The target is GTP-dependent dephospho-CoA kinase from Candidatus Marsarchaeota, and the binder is a 71-residue minibinder.

Target sequence: MPRLVWTLPLKLRPKLARPLDKVYSAHEFEKLISRVNPRRLVTVGDIVTASVIQKGIVPKIGIIDGKTKRERTDINLPFNLKKAKTWNPAGSISLDAIFTLRLLIFKKSPYILFIEGEEDLLTIPALILCPNGYTVCYGQPDMGVVCIKVNKNKRGLALSIFRQMEARLYE
Starting binder sequence: SLKEEEEEAKEDFKYYKKKMKKIYKKAKRIAKRGKKFSKKIDEKIFDELLKFRLDGNDEELIERILDILEQ

Predicted structure:
């Protein structure tokens, strides 16, 4: 059965190659996550998610790629994290991922969300769906970690990007 | 309890999966008529996502998408 997705037009790729907000160095990121409420923290990407879990911080939602090897002892032993799974194709945001994120945001317990596909663009629906006061963090390759405190302006930015994406049926 | 939260989560995922199937069946019918989504339906879905996220009532979003797809 075909599924509904929004795909990123090629013209938007350069804009999204830039960080969406402040880039935190490793030191700055450690200070930030020690001060944020973990119940209002969403991490997107295997490296940033593993990094906070290794520091003993359990994010409200940790979004990771199903293709990443999970050999870290801290993930498998000290945390009995609840797990969910959804599908999201490369270069896209699926309706499946949107509804799954929405559901997990309103659960009491934290979750690891495994993505069949690629999680890169899921920062966008996370910014749209999370209430004000949440923090969404993702890794920016070779630069550090981008952390975004959700507010009306940042949600508006994410919505403006999503509006420029193109709905398709994915076979 | 943890068991109760897991049972509630299973019921909620089952509900969303059922609603997702309805949405995809409607989307498939639309695509067959025109081979692709019309831009008007795409714009309506984006407008509802914007409206509902700003209003914070996420459960109504699913029903609004279904209404748009039933037109």
């Amino acid at each position: 059965m075909p599924r509904l997705v929004w795909t990123l037009p090629l013209k938007l790729r350069p804009k999204l190659a830039r960080p969406l907000d402040k880039v935190y160095s490793a030191h700055e990121f450690e200070k930030l996550i020690s001060r944020v409420n973990p119940r209002r923290l969403v991490t997107v990407g295997d490296i940033v998610t593993a990094s906070v879990i290794q520091k003993g911080i359990v994010p409200k939602i940790g979004i990771i790629d199903g293709k990443t090897k999970r050999e870290r002892t801290d993930i498998n032993l000290p945390f009995n994290l609840k797990k969910a799974k959804t599908w999201n194709p490369a270069g896209s945001i699926s309706l499946d991922a949107i509804f799954t994120l929405r559901l997990l945001i309103f659960k009491k317990s934290p979750y690891i969300l495994f993505i069949e596909g690629e999680e890169d663009l899921l920062t966008i629906p996370a910014l749209i769906l999370c209430p004000n006061g949440y923090t969404v963090c993702y890794g920016q390759p070779d630069m550090g970690v981008v952390c975004i405190k959700v507010n009306k302006n940042k949600r508006g930015l994410a919505l403006s990007i999503f509006r420029q994406m193109e709905a398709r049926l994915y076979e | 309890s943890l068991k109760e939260e897991e049972e509630e989560a299973k019921e909620d995922f089952k509900y969303y999966k059922k609603k997702m199937k309805k949405i995809y069946k409607k989307a498939k019918r639309i695509a067959k008529r025109g081979k692709k989504f019309s831009k008007k339906i795409d714009e309506k879905i984006f407008d509802e996502l914007l409206k509902f996220r700003l209003d914070g009532n996420d459960e109504e979003l699913i029903e609004r998408i279904l209404d748009i797809l039933e037109q």

Every structure and every binding outcome below is computed, not measured, so experiments could tell a different story.

## Design 1: F52H

The change replaces F52, near the end of the binder's helix 2, with histidine. The parent sequence here is the starting binder, whose predicted placement on the target is too uncertain to say what F52 touches.

The thing to know about F52H is that it is predicted to strengthen the interaction with the target, and by a large margin. The change is carried forward. The model now settles on a placement, in which the backbone of H52 hydrogen-bonds to the target's R102. Since the backbone makes that bond, it does not show what the new side chain contributes. Histidine is smaller and more polar than phenylalanine, which may suit this spot better, but the contacts do not settle the matter.

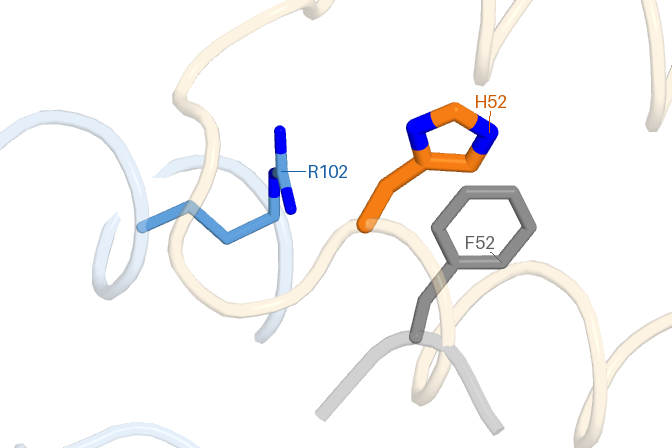
Close-up of F52H with the target's R102; the old side chain is gray, the new one orange and the target's residue blue. Dashes in these pictures mark polar contacts in a single prediction; only those that persist from model to model count as bonds in the text.

## Design 2: E5H+L61R

Two changes are made together on the F52H parent sequence. E5, early in helix 1, hydrogen-bonds to the target's S109. L61, in helix 3, rests against the target's F99 and R102. They become histidine and arginine.

Next to the parent sequence, the E5H+L61R variant is predicted to bind the target far worse, and it is set aside. The model no longer finds a dependable placement, so neither new residue has contacts worth reading. L61R puts a positive charge where leucine had sat beside the positively charged R102, and repulsion there is a plausible part of the loss. With both changes present, though, the blame cannot be divided.

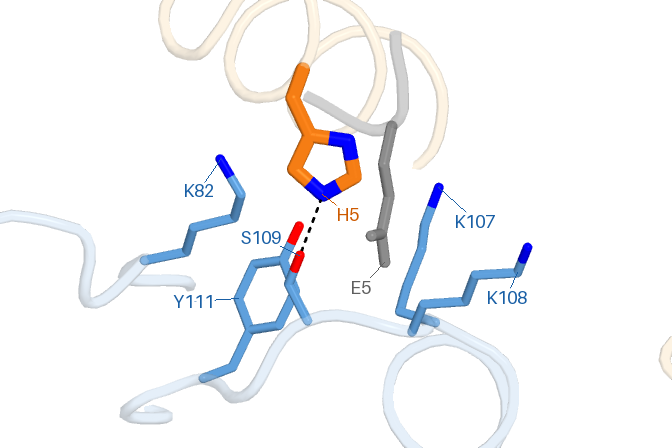
Close-up of E5H with the target's K82, K107, K108, S109 and Y111.

## Design 3: F46I+D55N

F46, in helix 2, lies against the target's W6, F162 and R163. D55, in the loop after that helix, has only slight contact with the target's R102 and F106. The first becomes isoleucine, the second asparagine.

Should F46I+D55N be adopted, the target is expected to be held more tightly. It is adopted, so the parent sequence now carries F52H, F46I and D55N. I46 keeps all three of F46's neighbors, and the backbone of N55 now hydrogen-bonds to R102. Elsewhere, the binder's A31 meets the target's L169, K39 hydrogen-bonds to the backbone of R163, and E43 forms a salt bridge with R163. Isoleucine preserves the greasy contact with less bulk, which may let the helix settle closer, but this design alone cannot separate the two changes.

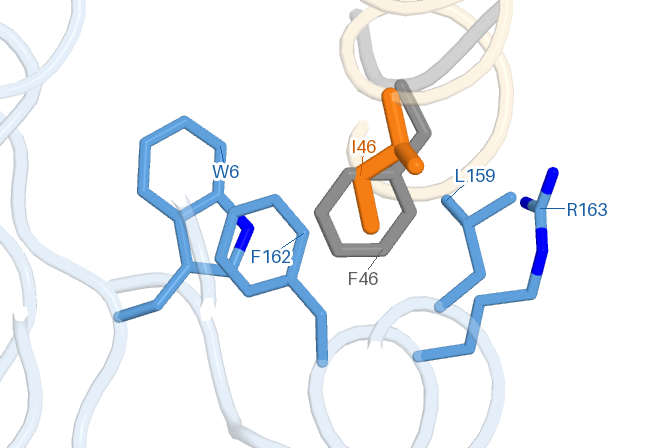
Close-up of F46I with the target's W6, L159, F162 and R163.

## Design 4: L49Y

L49, in helix 2, sits against the target's I98, one greasy side chain on another. The change makes it tyrosine.

Variant L49Y is annotated as strongly affinity-lowering, a computed verdict, and the parent sequence stays as it was. The predicted placement becomes unreliable, so no contacts can be assigned to Y49. Tyrosine is larger than leucine and carries a polar hydroxyl, and a likely reading is that the space beside I98 does not accommodate it well.

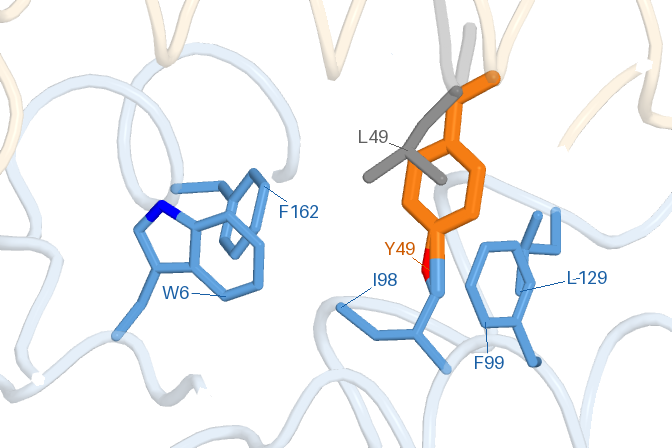
Close-up of L49Y with the target's W6, I98, F99, L129 and F162.

## Design 5: R53L

R53 opens the loop after helix 2. It touches the target's L129 and R155, and its positive charge lies close to that of R155. The change puts leucine here, removing the charge.

Carrying R53L, the binder is probably a much weaker binder than the parent sequence, according to the model, and the change is dropped. L53 does gain greasy contact with the target's I128 and L129. Several contacts vanish elsewhere, however: Y24's hydrogen bond to the backbone of D96, A31's contact with L169 and E43's salt bridge with R163. Relieving the clash of charges brings no predicted benefit, and the contacts at position 53 do not explain why.

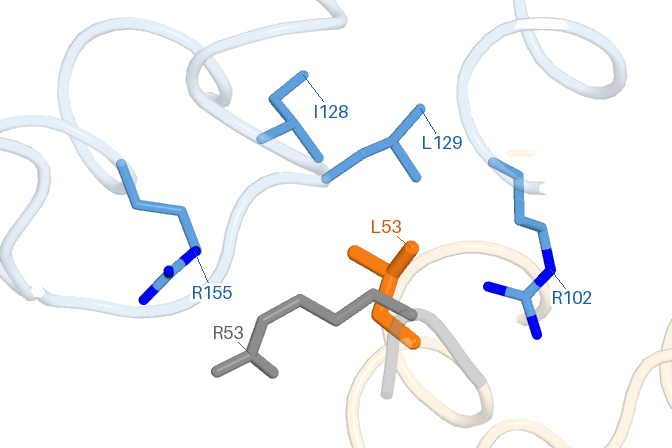
Close-up of R53L with the target's R102, I128, L129 and R155.

## Design 6: F13M+R53Y

F13, in helix 1, nestles against the target's A84 and L103. R53 again starts out touching L129 and R155, with like charges near each other. The changes make them methionine and tyrosine.

The thing to know about F13M+R53Y is that it is predicted to weaken the interaction with the target severely. The parent sequence is unchanged. M13 keeps L103 but loses A84, while Y53 keeps L129 but loses R155. Also gone are K39's hydrogen bond to the backbone of R163, the N55 backbone's bond to R102 and D58's contact with F99. Methionine lacks the flat aromatic ring of phenylalanine, which may matter, but the design does not show how much of the loss belongs to either change.

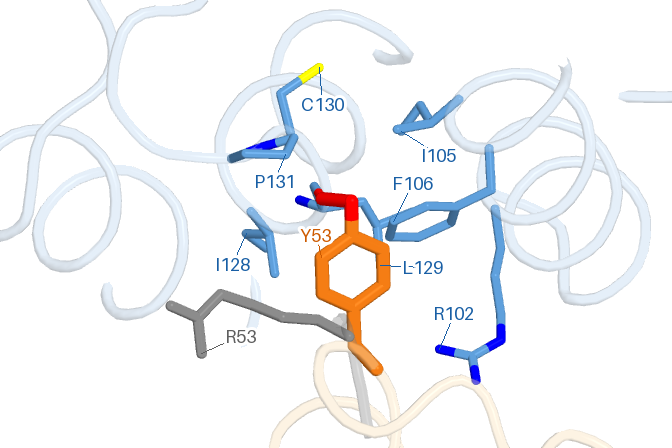
Close-up of R53Y with the target's R102, I105, F106, I128, L129, C130 and P131.

## Design 7: Y24H

Y24, in helix 1, reaches the target's M1, R3, L4, L95 and D96. Its side chain hydrogen-bonds to both the backbone and the side chain of D96. The change makes it histidine.

Next to the parent sequence, the Y24H variant is predicted to bind the target better, and it becomes the new parent. H24 still touches R3, L4 and L95 and still hydrogen-bonds to D96, while adding a bond to the backbone of L4. Nearby, F13 gains the target's L104 and Y111, and M20 gains D96. Histidine is smaller than tyrosine yet can still hydrogen-bond, which probably fits this mixed patch of greasy and polar groups.

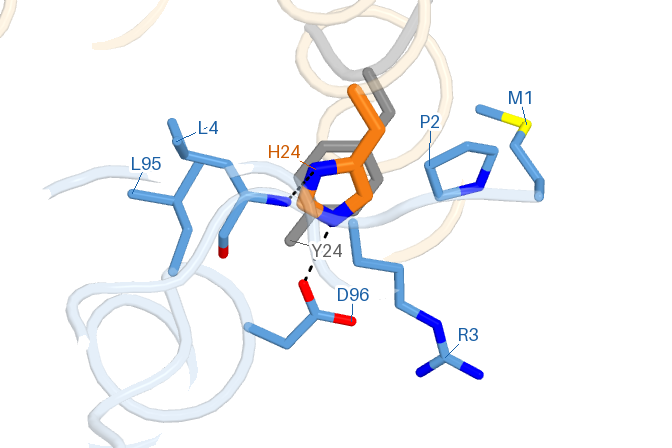
Close-up of Y24H with the target's M1, P2, R3, L4, L95 and D96.

## Design 8: K28L+R53M

K28, in helix 1, lies against the target's P2. R53 touches R155 and remains close to its like charge. The changes make them leucine and methionine, two uncharged, greasy side chains.

Should K28L+R53M be adopted, the target is expected to be held more weakly, so it is not. L28 keeps P2 and adds L169. M53 touches I128 and L129, and its backbone bonds to R102. D58 also gains contact with R102, while K39's bond to the backbone of R163 and the N55 backbone's bond to R102 disappear. Extra greasy contact evidently does not make up for whatever is lost, and the contacts do not say which change costs more.

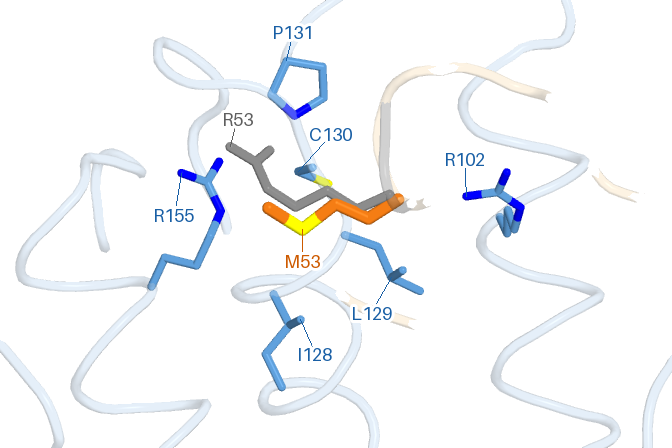
Close-up of R53M with the target's R102, I128, L129, C130, P131 and R155.

## Design 9: F13P

F13 now touches four target residues: A84, L103, L104 and Y111. The change puts proline in its place, within helix 1.

Variant F13P is annotated as strongly affinity-lowering, again a prediction, and the parent sequence stands. P13 makes no lasting contact with the target. D12 loses both its contact with L103 and its salt bridge with K107, and H24 loses L95. Proline disrupts helices and offers far less greasy surface than phenylalanine, so damage both at the site and along the helix is the likely reason.

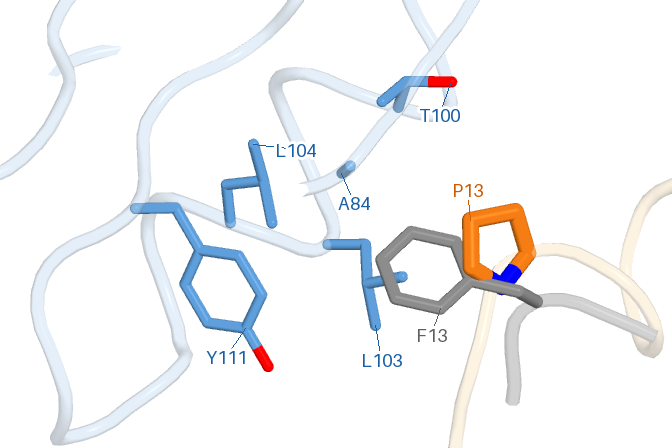
Close-up of F13P with the target's A84, T100, L103, L104 and Y111.

## Design 10: E6Q

E6, near the start of helix 1, has no more than a glancing contact with the target's K82. The change to glutamine removes its negative charge and keeps its size.

Carrying E6Q, the binder is probably no different from the parent sequence, as far as the model can tell, and the change is not kept. Q6 has the same faint contact with K82. A charge that hardly engages its partner probably has little to lose.

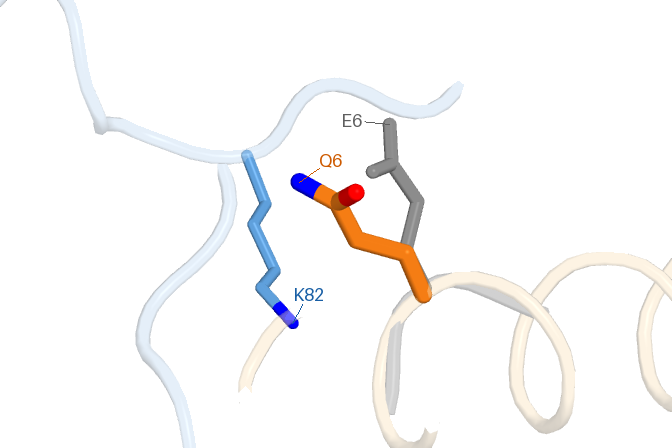
Close-up of E6Q with the target's K82.

## Design 11: Y16I

Y16, in helix 1, sits against the target's F99 and L103. The change makes it isoleucine.

The thing to know about Y16I is that it is predicted to strengthen the interaction with the target. It joins the parent sequence, which now carries F52H, F46I, D55N, Y24H and Y16I. I16 touches the same two residues. The neighbors are greasy, so a compact side chain without a polar hydroxyl probably suits them better.

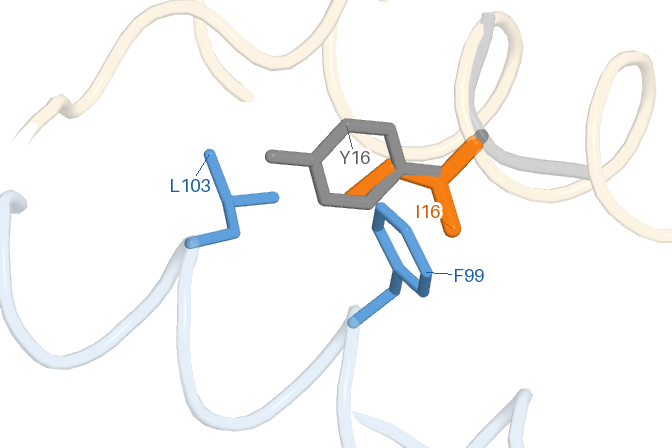
Close-up of Y16I with the target's F99 and L103.

## Design 12: N55D

N55 sits in the loop after helix 2, where its backbone hydrogen-bonds to the target's R102. The change restores the aspartate of the starting binder.

Next to the parent sequence, the N55D variant is predicted to bind the target about equally well, and N55 stays. The backbone bond to R102 is still there with D55, which fits a contact that does not rely on the side chain. This also hints that F46I did most of the work in F46I+D55N, although the surrounding sequence has changed since then.

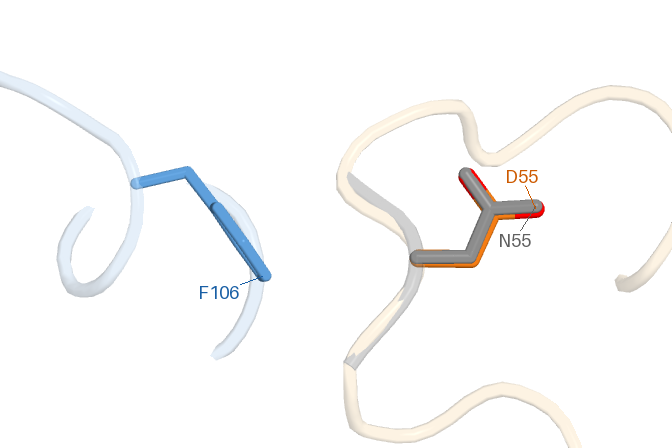
Close-up of N55D with the target's F106.

## Design 13: D42E

D42, in helix 2, uses its side chain to hydrogen-bond to the target's W6 and to the backbone of A167, which it also touches. The change to glutamate lengthens the side chain and keeps the negative charge.

Should D42E be adopted, the target is expected to be held about as tightly as before; the parent sequence keeps D42. E42 retains both hydrogen bonds and adds some contact with W6. The shared acidic group probably accounts for the similar result.

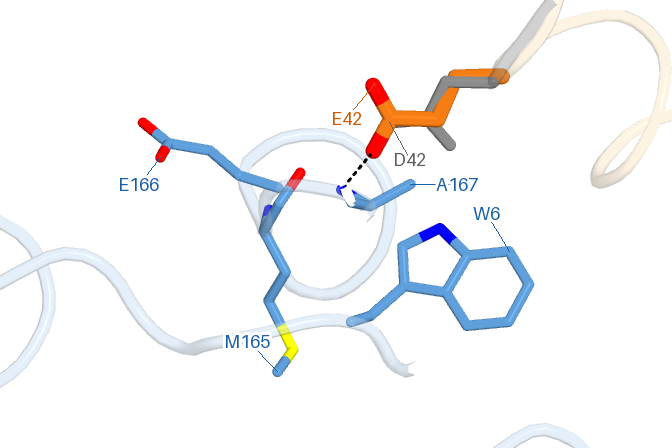
Close-up of D42E with the target's W6, M165, E166 and A167.

## Design 14: L50I

L50, in helix 2, lies at the fringe of the interface, with faint contact to the target's I128, L159 and R163. The change swaps it for isoleucine, equal in size and equally greasy.

Variant L50I is annotated as affinity-preserving, by prediction, and is not carried forward. I50 rests more firmly on L159 but no longer reaches the other two. So similar a side chain at the fringe would be expected to change little.

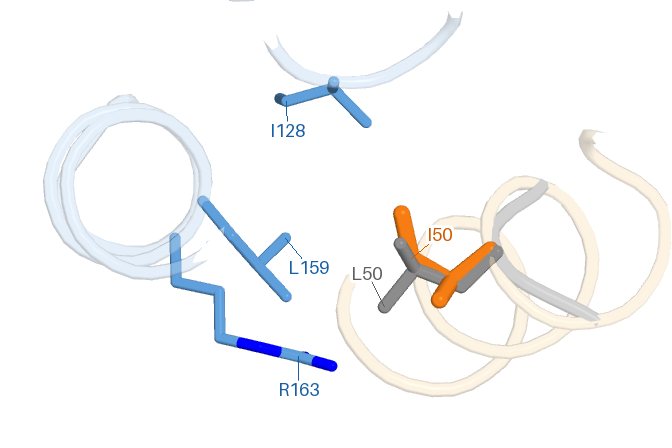
Close-up of L50I with the target's I128, L159 and R163.

## Design 15: L49Y

The change from Design 4 returns on the newer parent sequence. L49 still sits against the target's I98, and tyrosine again takes its place.

Carrying L49Y, the binder is probably a much weaker binder than the parent sequence, the model suggests, and L49 remains. This time the placement can be read: Y49 touches W6, L95, I98 and F162, and E5 gains a salt bridge with K82. D42, however, loses its hydrogen bond to the backbone of A167. More contacts do not mean a better fit here; the larger, more polar side chain probably disturbs its surroundings.

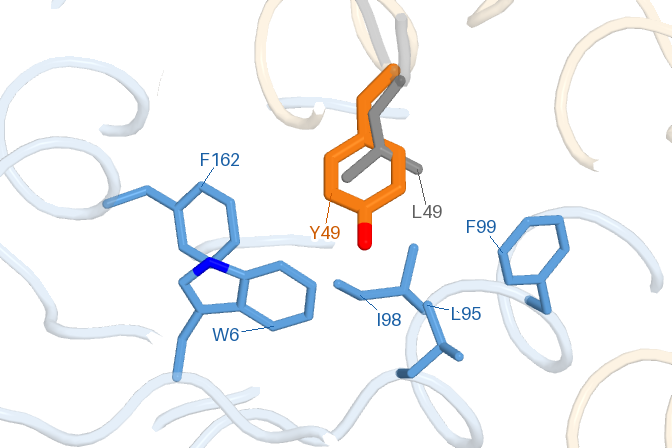
Close-up of L49Y with the target's W6, L95, I98, F99 and F162.

## Design 16: D58S

D58, in helix 3, touches the target's F99 and forms a salt bridge with R102. The change to serine gives up the charge but keeps a hydroxyl.

The thing to know about D58S is that it is predicted to leave the interaction with the target essentially alone. D58 stays in the parent sequence. S58 still touches F99 and hydrogen-bonds to R102, though I16 loses L103. A polar link to R102 may be enough here without a full charge.

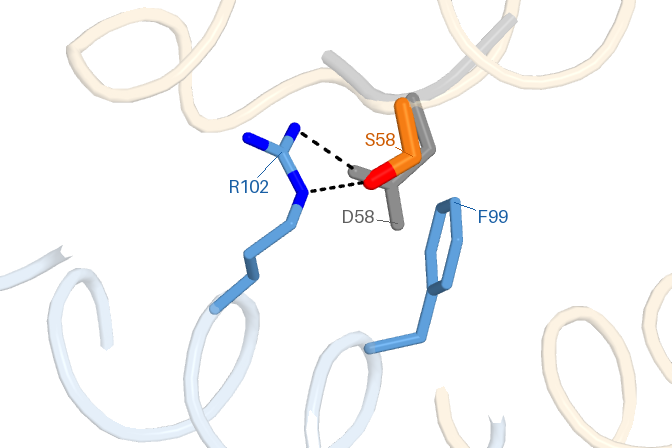
Close-up of D58S with the target's F99 and R102.

## Design 17: R53K+N55T

R53 touches the target's R155 despite the like charge, and the N55 backbone hydrogen-bonds to R102. The changes make them lysine and threonine.

Next to the parent sequence, the R53K+N55T variant is predicted to bind the target far worse, and it is not adopted. Yet K53 still touches R155, with the same nearness of like charges, and the T55 backbone still bonds to R102. The contacts therefore do not explain the drop, and the two changes cannot be told apart.

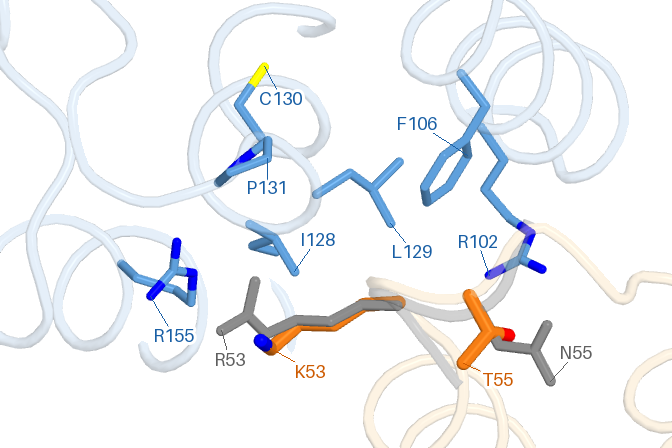
Close-up of R53K+N55T with the target's R102, F106, I128, L129, C130, P131 and R155.

## The best design

The best design overall is Design 11, which carries F52H, F46I, D55N, Y24H and Y16I. It is predicted to bind far better than the starting binder.

Final binder sequence: SLKEEEEEAKEDFKYIKKKMKKIHKKAKRIAKRGKKFSKKIDEKIIDELLKHRLNGNDEELIERILDILEQ

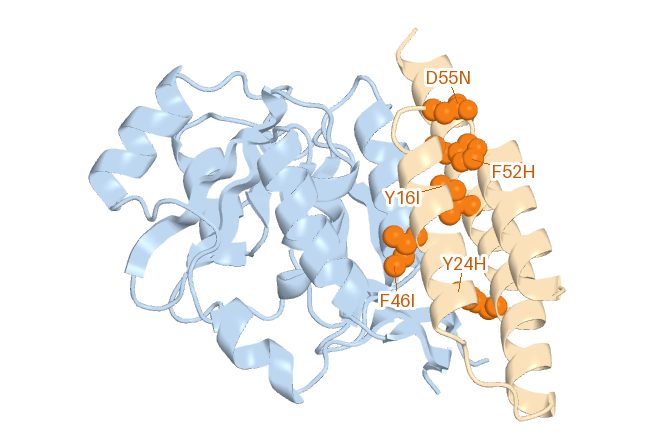
The whole final complex, with the target pale blue, the binder pale orange and the side chains that differ from the start shown as orange spheres.

## What this target wants from a binder

The predictions favor a greasy core of well-fitted side chains. From helix 1, F13, I16, M20 and I23 face a surface that includes the target's L95, F99 and L103, while L61, I62 and I65 of helix 3 gather around F99. Position 13 favors phenylalanine; proline there is predicted to be very costly, and methionine is doubtful because it was tried only alongside R53Y. Position 16 favors isoleucine over tyrosine.

Helix 2 favors greasy side chains of modest size. Isoleucine at 46 keeps the contacts with F162 and R163, and its benefit is likely but was never tested alone. Leucine at 49 suits I98, and tyrosine there is predicted to do badly on two different parent sequences.

Around this core, polar groups need partners. Position 24 favors histidine, which touches R3 and L4 and hydrogen-bonds to D96. Position 42 wants an acid, short or long, to reach W6 and the backbone of A167. Position 58 wants a polar group for R102, and either aspartate or serine serves. Histidine at 52 is strongly favored over phenylalanine, for reasons the contacts leave open.

Arginine at 53 is best left alone. Leucine by itself is predicted to be much worse, and tyrosine, methionine and lysine all appear in weaker designs, though each alongside another change. Its closeness to R155 looks unfavorable, yet neither removing the charge nor keeping it as lysine helped.

Positions 6 and 50 sit at the fringe and tolerate the similar residues tried, and 55 accepts either asparagine or aspartate. The main things to avoid are a helix breaker at 13, extra bulk at 49 and, more tentatively, a positive charge at 61 beside R102.